Student: The target is a UTRA domain-containing protein from Propionibacteriales.

Target sequence: MIPSSWLPSYRADDLELIGYLAPAEPGADGEQVVPMTLLGTPLGAPMSVPAAEQVLEEVGLSYLAERWLLRHDDGPLAGQEQQVVVVEVTPESAVLSTADFALVVGSSRLGEPLRVELPTDRLRPLPR

Starting minibinder: QSRRIQIFRIEFPERDLTVLVLLIREGGRTRIRLWVLHDGDDEFRRADPEEARELLALVREALR

The structures and binding effects described here, however believable, are computed predictions rather than measurements.

What happens with the binder swap Arg33Asp?

Tutor: It ranks better and becomes the baseline. On the binder's third strand, Arg33 forms a salt bridge with target Glu16 but sits near target Arg11, another positive charge. Asp33 pairs with Arg11 instead, so the gain probably comes from turning repulsion into attraction.

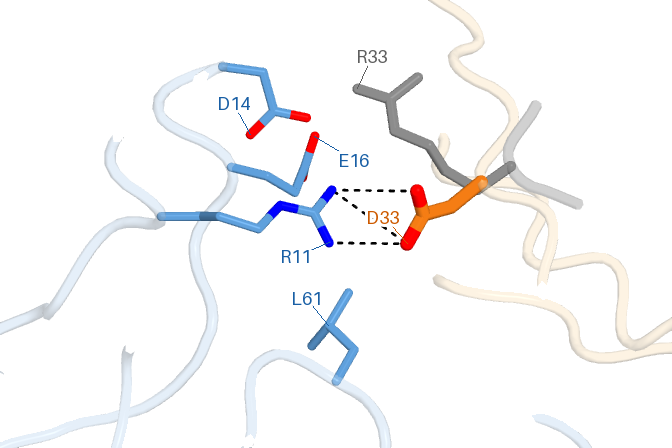
Arg33Asp, with the old side chain gray, the new one orange, and target Arg11, Asp14, Glu16 and Leu61 blue. Each close-up shows one of several predicted models, with close polar atoms joined by dashes; the discussion ignores those that don't recur across predictions.

Student: With Asp33 in place, what about Arg46Tyr?

Tutor: It is predicted to destabilize the complex and is dropped. The binder's loop residue Arg46 also lies against target Arg11, but it forms salt bridges with target Asp13 and Asp14. Tyrosine hydrogen-bonds to Arg11, which apparently cannot make up for losing those acidic partners.

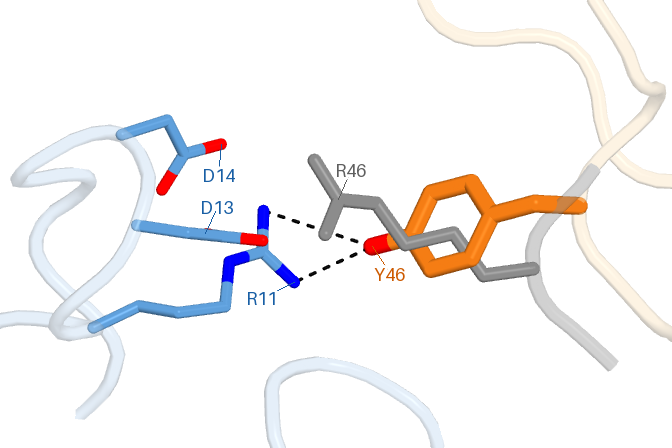
Arg46Tyr beside target Arg11, Asp13 and Asp14.

Student: And Arg3Leu, in the loop at the binder's N-terminus?

Tutor: That underperforms in silico, so Arg3 stays. Arginine pairs with target Glu16, rests against Leu17 and hydrogen-bonds to its backbone. Leucine can make neither polar interaction and touches target Pro91 instead. New contacts appear elsewhere, including a salt bridge from binder Glu11 to target Arg109, but seem not to compensate.

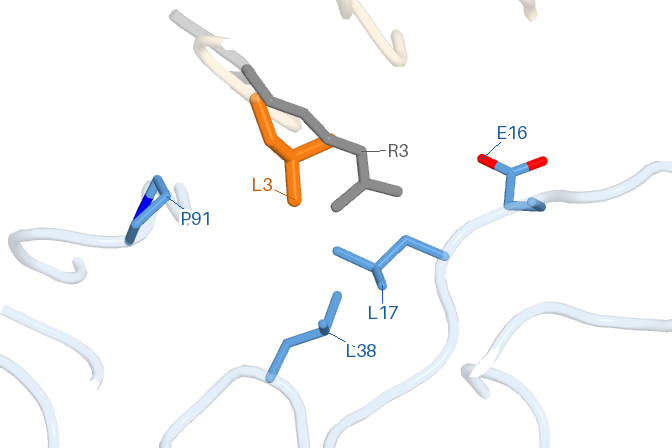
Arg3Leu with target Glu16, Leu17, Leu38 and Pro91.

Student: What does Asp42Glu do?

Tutor: It ranks about level, and the baseline stands. The backbone of binder Asp42, in a loop, hydrogen-bonds to target Arg128, whereas Glu42 has no lasting contact. That suggests the bond contributes little.

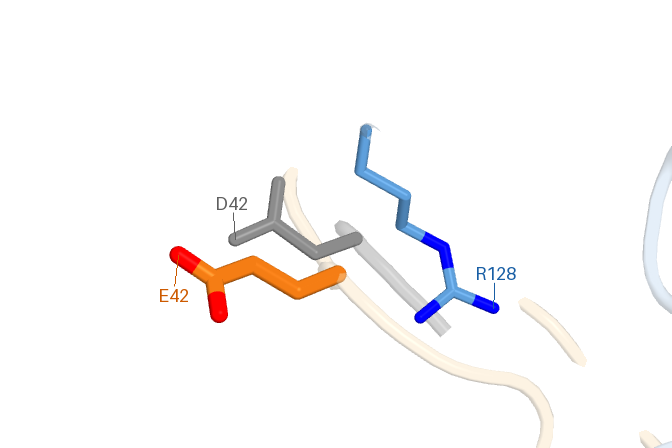
Asp42Glu near target Arg128.

Student: How do Arg3Trp, Arg4Phe and Phe44Gln fare together?

Tutor: By the model, this variant is far less likely to bind, and it is discarded. In the baseline, Arg3 pairs with target Glu16, Arg4 on the first strand pairs with target Glu88 and touches Thr90, and the loop residue Phe44 covers target Ala65. The variant cannot be placed reliably, so its contacts are unknown. Losing charge pairs along with a hydrophobic contact could explain this, but no single swap can be blamed.

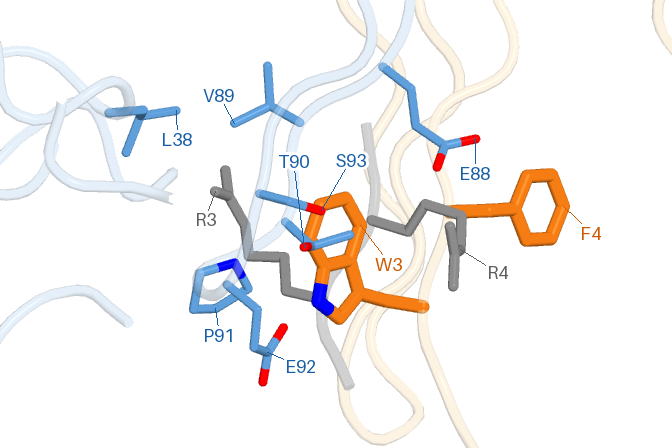
Arg3Trp and Arg4Phe, overlaid on the baseline pose, near target Glu88, Thr90 and Pro91.

Student: What about Glu11Pro, Trp35Tyr and Arg46Tyr?

Tutor: The set ranks worse and is not kept. Binder Glu11, on the first strand, touches target Ala102 and shares a backbone hydrogen bond with Leu103; proline only grazes Leu103. On the third strand, Tyr35 keeps tryptophan's contacts with target Leu61 and Ser62, adding hydrogen bonds to Arg11 and the Leu61 backbone. Tyr46 leans on target Arg11 without the salt bridges to Asp13 and Asp14, and the binder shifts. Arg46Tyr is a likely contributor, since it also ranks worse alone.

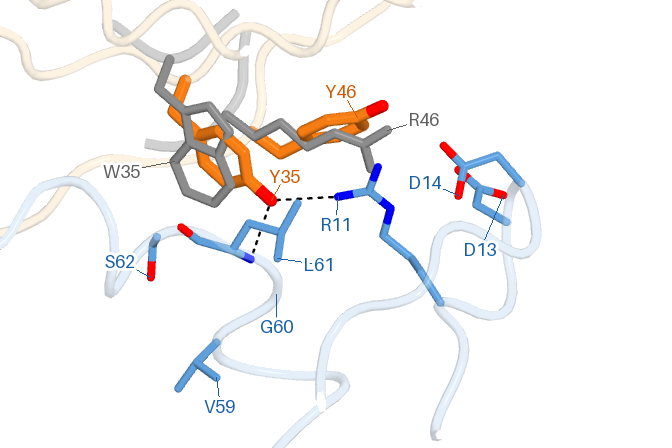
Trp35Tyr and Arg46Tyr with target Arg11, Asp13, Asp14, Leu61 and Ser62.

Student: Suppose Glu11Pro and Trp35Tyr come with Ile7Val instead?

Tutor: Then predicted stability is essentially unchanged, and none is adopted. Like isoleucine, Val7 on the first strand nestles against target Leu64, Val86 and Val87, with a backbone hydrogen bond to Val87. Tyr35 makes its extra hydrogen bonds again, while Pro11 has no persistent partner and binder Ile5 loses touch with target Leu64. Gains and losses may cancel.

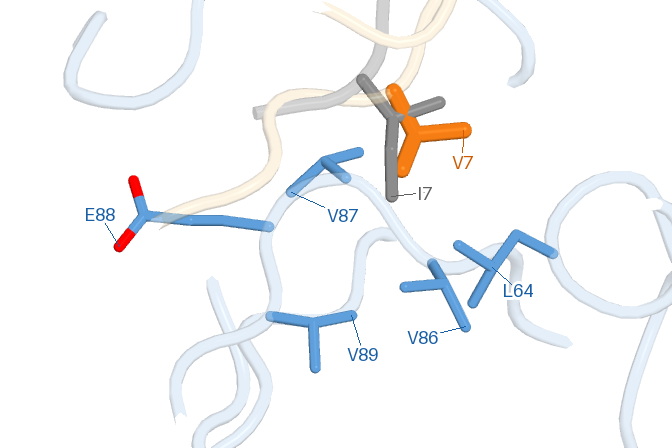
Ile7Val against target Leu64, Val86 and Val87.

Student: And Ile7Trp on its own?

Tutor: It is predicted to destabilize the complex severely, so it is rejected. No trustworthy pose emerges. The site formed by target Leu64, Val86 and Val87 accepts isoleucine or valine, both compact, beta-branched and suited to strands. Tryptophan is probably too bulky to fit while the backbones stay paired.

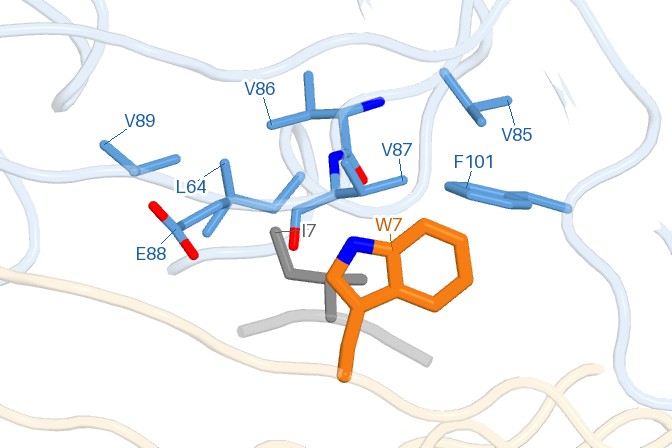
Ile7Trp, overlaid on the baseline pose, among target Leu64, Val86, Val87 and Phe101.

Student: What comes of Arg4His, Arg9Ile and Arg46Trp?

Tutor: They underperform in silico, leaving the baseline as it is. The binder sits differently. His4 hydrogen-bonds to target Glu16, where Arg4 pairs with Glu88, and Trp46 meets target Ala102 rather than Asp13 and Asp14. On the first strand, Arg9 touches target Val85 and Ala102 and bonds backbone to backbone with Leu103, but Ile9 holds nothing consistently. Lost salt bridges may drive the rearrangement, though the trial isolates no swap.

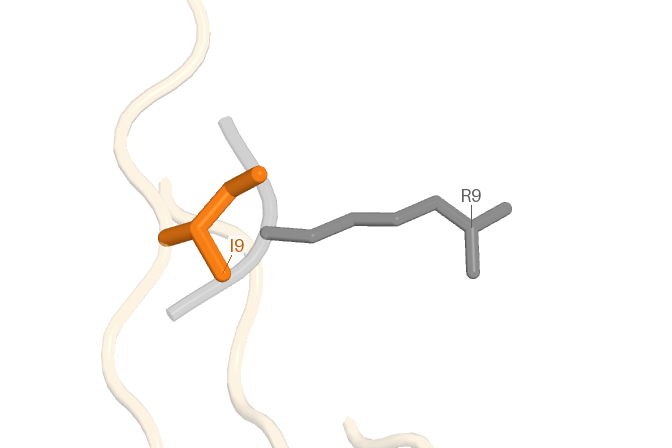
Arg9Ile with the old binder overlaid on the new pose, and no target residue near enough to draw.

Student: How about Gln1Arg, Ile10Val and Asp33Met?

Tutor: The model finds binding less likely, and the swaps are dropped. Binder position 1 has no regular partner either way, and Val10 on the first strand meets target Leu103 more fully than isoleucine does. Met33 lies against target Glu16 and gives up the salt bridge to Arg11, while binder Leu22 loses target Leu61. The missing charge pair is a plausible cause.

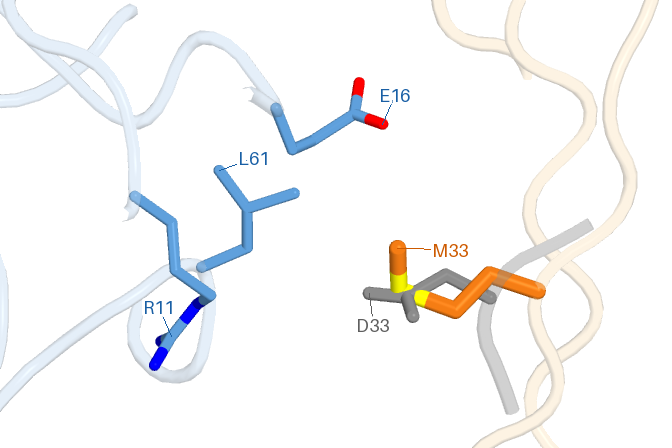
Asp33Met with target Arg11, Glu16 and Leu61.

Student: And Gln1Met, Phe12Ile and Glu43His?

Tutor: This trial ranks worse, so nothing carries forward. Binder positions 1 and 12 have no firm contact before or after. In the loop, His43 loses glutamate's faint touch on target Arg128, and neighboring Asp42 loses its bond to that residue. Since that bond also disappears without cost in Asp42Glu, the contacts do not explain the decline.

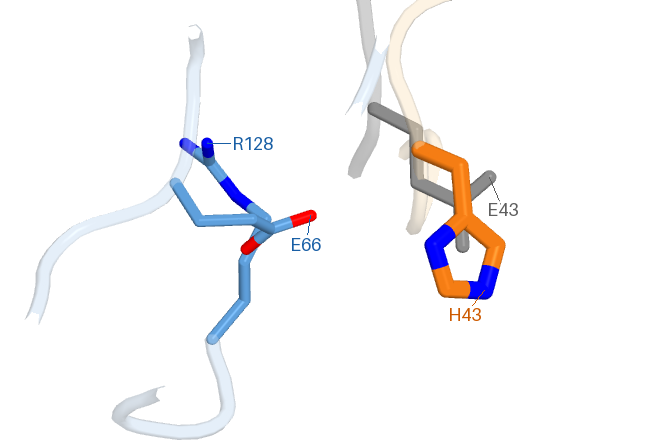
Glu43His near target Glu66 and Arg128.

Student: What happens with Ile10Val, Asp33Arg and Glu50Pro?

Tutor: Together they are predicted to destabilize the complex, and the baseline holds. Val10 again meets target Leu103. Arg33 pairs with target Asp14 and Glu16 instead of Arg11, while binder Arg46 loses its bridge to Asp13, so the binder's arginines may be competing for one acidic patch. Position 50 makes no stable target contact, but proline could disturb the binder's helix there. These effects cannot be separated.

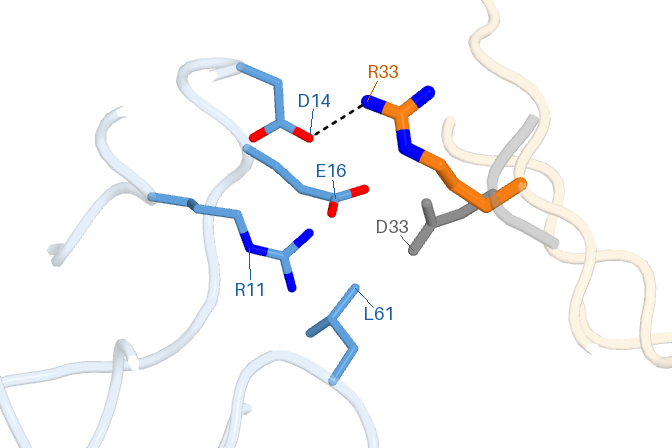
Asp33Arg with target Arg11, Asp14, Glu16 and Leu61.

Student: What does Gln1Ser do alone?

Tutor: It performs about equally in silico, and Gln1 stays. Neither residue settles against the target, consistent with a terminus that matters little to the interface.

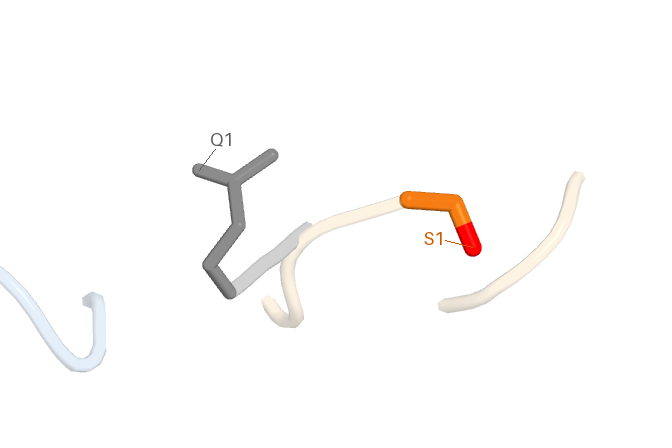
Gln1Ser with the old binder overlaid on the new pose, and no target residue within drawing range.

Student: How do Ile7Val, Arg9Ile and Trp35Tyr fare?

Tutor: They are predicted to stabilize the complex, and all three join Asp33 in the baseline. Val7 preserves isoleucine's contacts. Ile9 gives up target Val85 and the backbone bond to Leu103 to lie against Ala65 and Ala102, small nonpolar residues that suit it. Tyr35 adds its hydrogen bonds to target Arg11 and the Leu61 backbone. Binder Leu20 also gains target Ser62, although Ile5 loses target Leu64.

Each swap has appeared in a set that ranks level or worse, so context seems to matter. Compared with the level trial containing Val7 and Tyr35, this one both introduces Ile9 and retains Glu11, so the credit belongs to the combination.

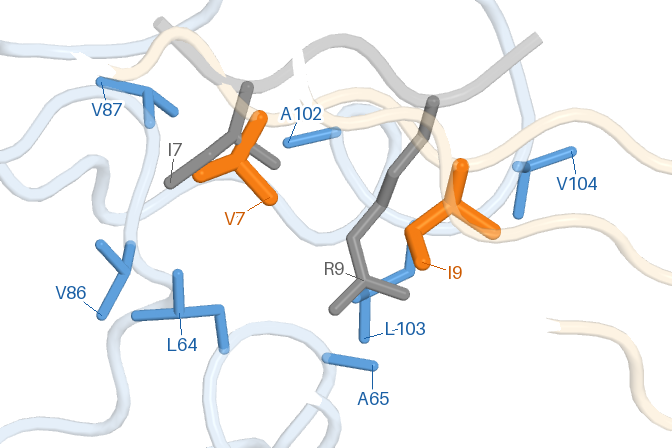
Arg9Ile and Ile7Val with target Leu64, Ala65, Val86, Val87 and Ala102.

Student: What does Asp42Glu do on this baseline?

Tutor: The ranking hardly moves, and Asp42 is retained. It now only brushes target Arg128, and glutamate finds no lasting partner, so there seems little to gain or lose.

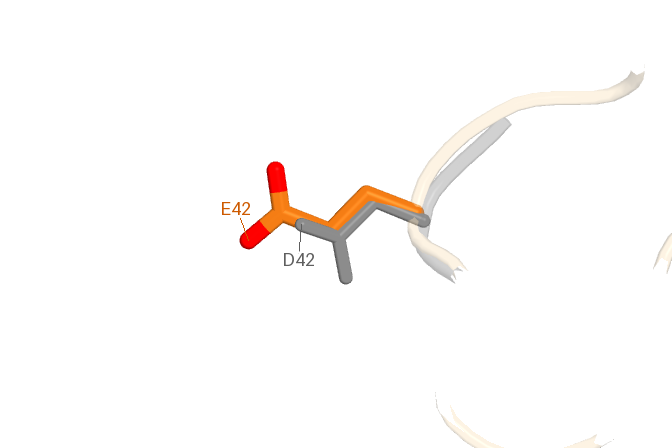
Asp42Glu, with no target residue close enough to show.

Student: And Phe8His, Asp42Glu and Arg46Tyr together?

Tutor: That variant ranks far worse and is set aside. On the first strand, Phe8 rests on target Gly106, a contact histidine does not maintain. Tyr46 loses arginine's hold on target Asp13 and Asp14, and Glu42 remains unengaged. Binder Phe44 also leaves target Ala65, and binder Arg45 approaches the like-charged target Arg11. Given that Asp42Glu is neutral alone, the swaps at 8 and 46 are the likelier causes.

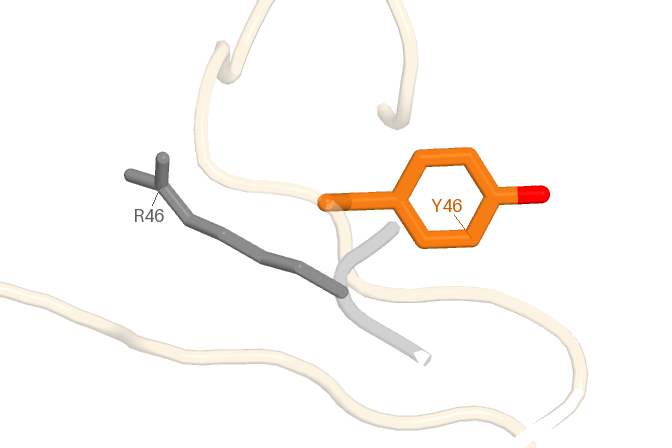
Arg46Tyr with the old binder overlaid on the new pose, and no target residue near enough to show.

Student: Which design comes out best overall?

Tutor: The one carrying Ile7Val, Arg9Ile, Arg33Asp and Trp35Tyr. It ranks far better than the start, and its interface is predicted with confidence.

Final sequence: QSRRIQVFIIEFPERDLTVLVLLIREGGRTRIDLYVLHDGDDEFRRADPEEARELLALVREALR

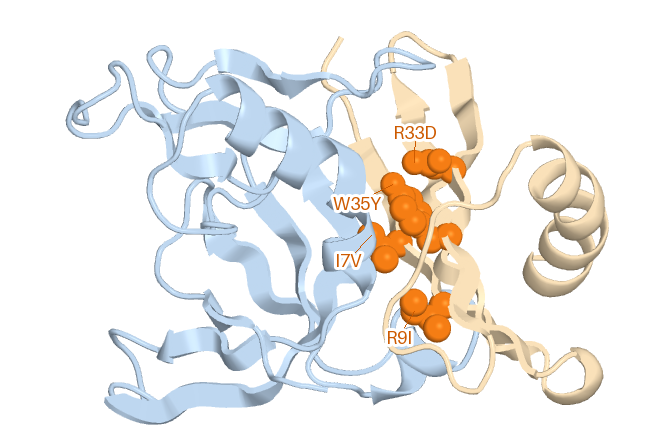
The final complex, with the target pale blue, the binder pale orange and side chains that differ from the start as orange spheres.

Student: So what does this target want from a binder?

Tutor: The predictions favor a first strand whose backbone pairs with target Val89 and Val87 through binder positions 5 and 7, with a compact valine or isoleucine at 7. Nonpolar contacts surround it: Phe8 on target Gly106, Ile9 on target Ala65 and Ala102, and Leu20, Leu22 and Phe44 along the target helix spanning Leu61 to Ala65. At 35, an aromatic ring covers target Leu61 and Ser62, and tyrosine adds hydrogen bonds, though it is favored only in combination with Val7 and Ile9.

They also favor charges matched to their local partners: binder Asp33 for target Arg11, Arg3 and Arg31 for target Glu16, Arg4 for target Glu88, and Arg46 for target Asp13 and Asp14. Conservative swaps at binder positions 1 and 42 make little difference. The predictions argue against tryptophan at 7, giving up the acid at 33, and trading the arginines at 3 and 46, and possibly 4, for uncharged side chains.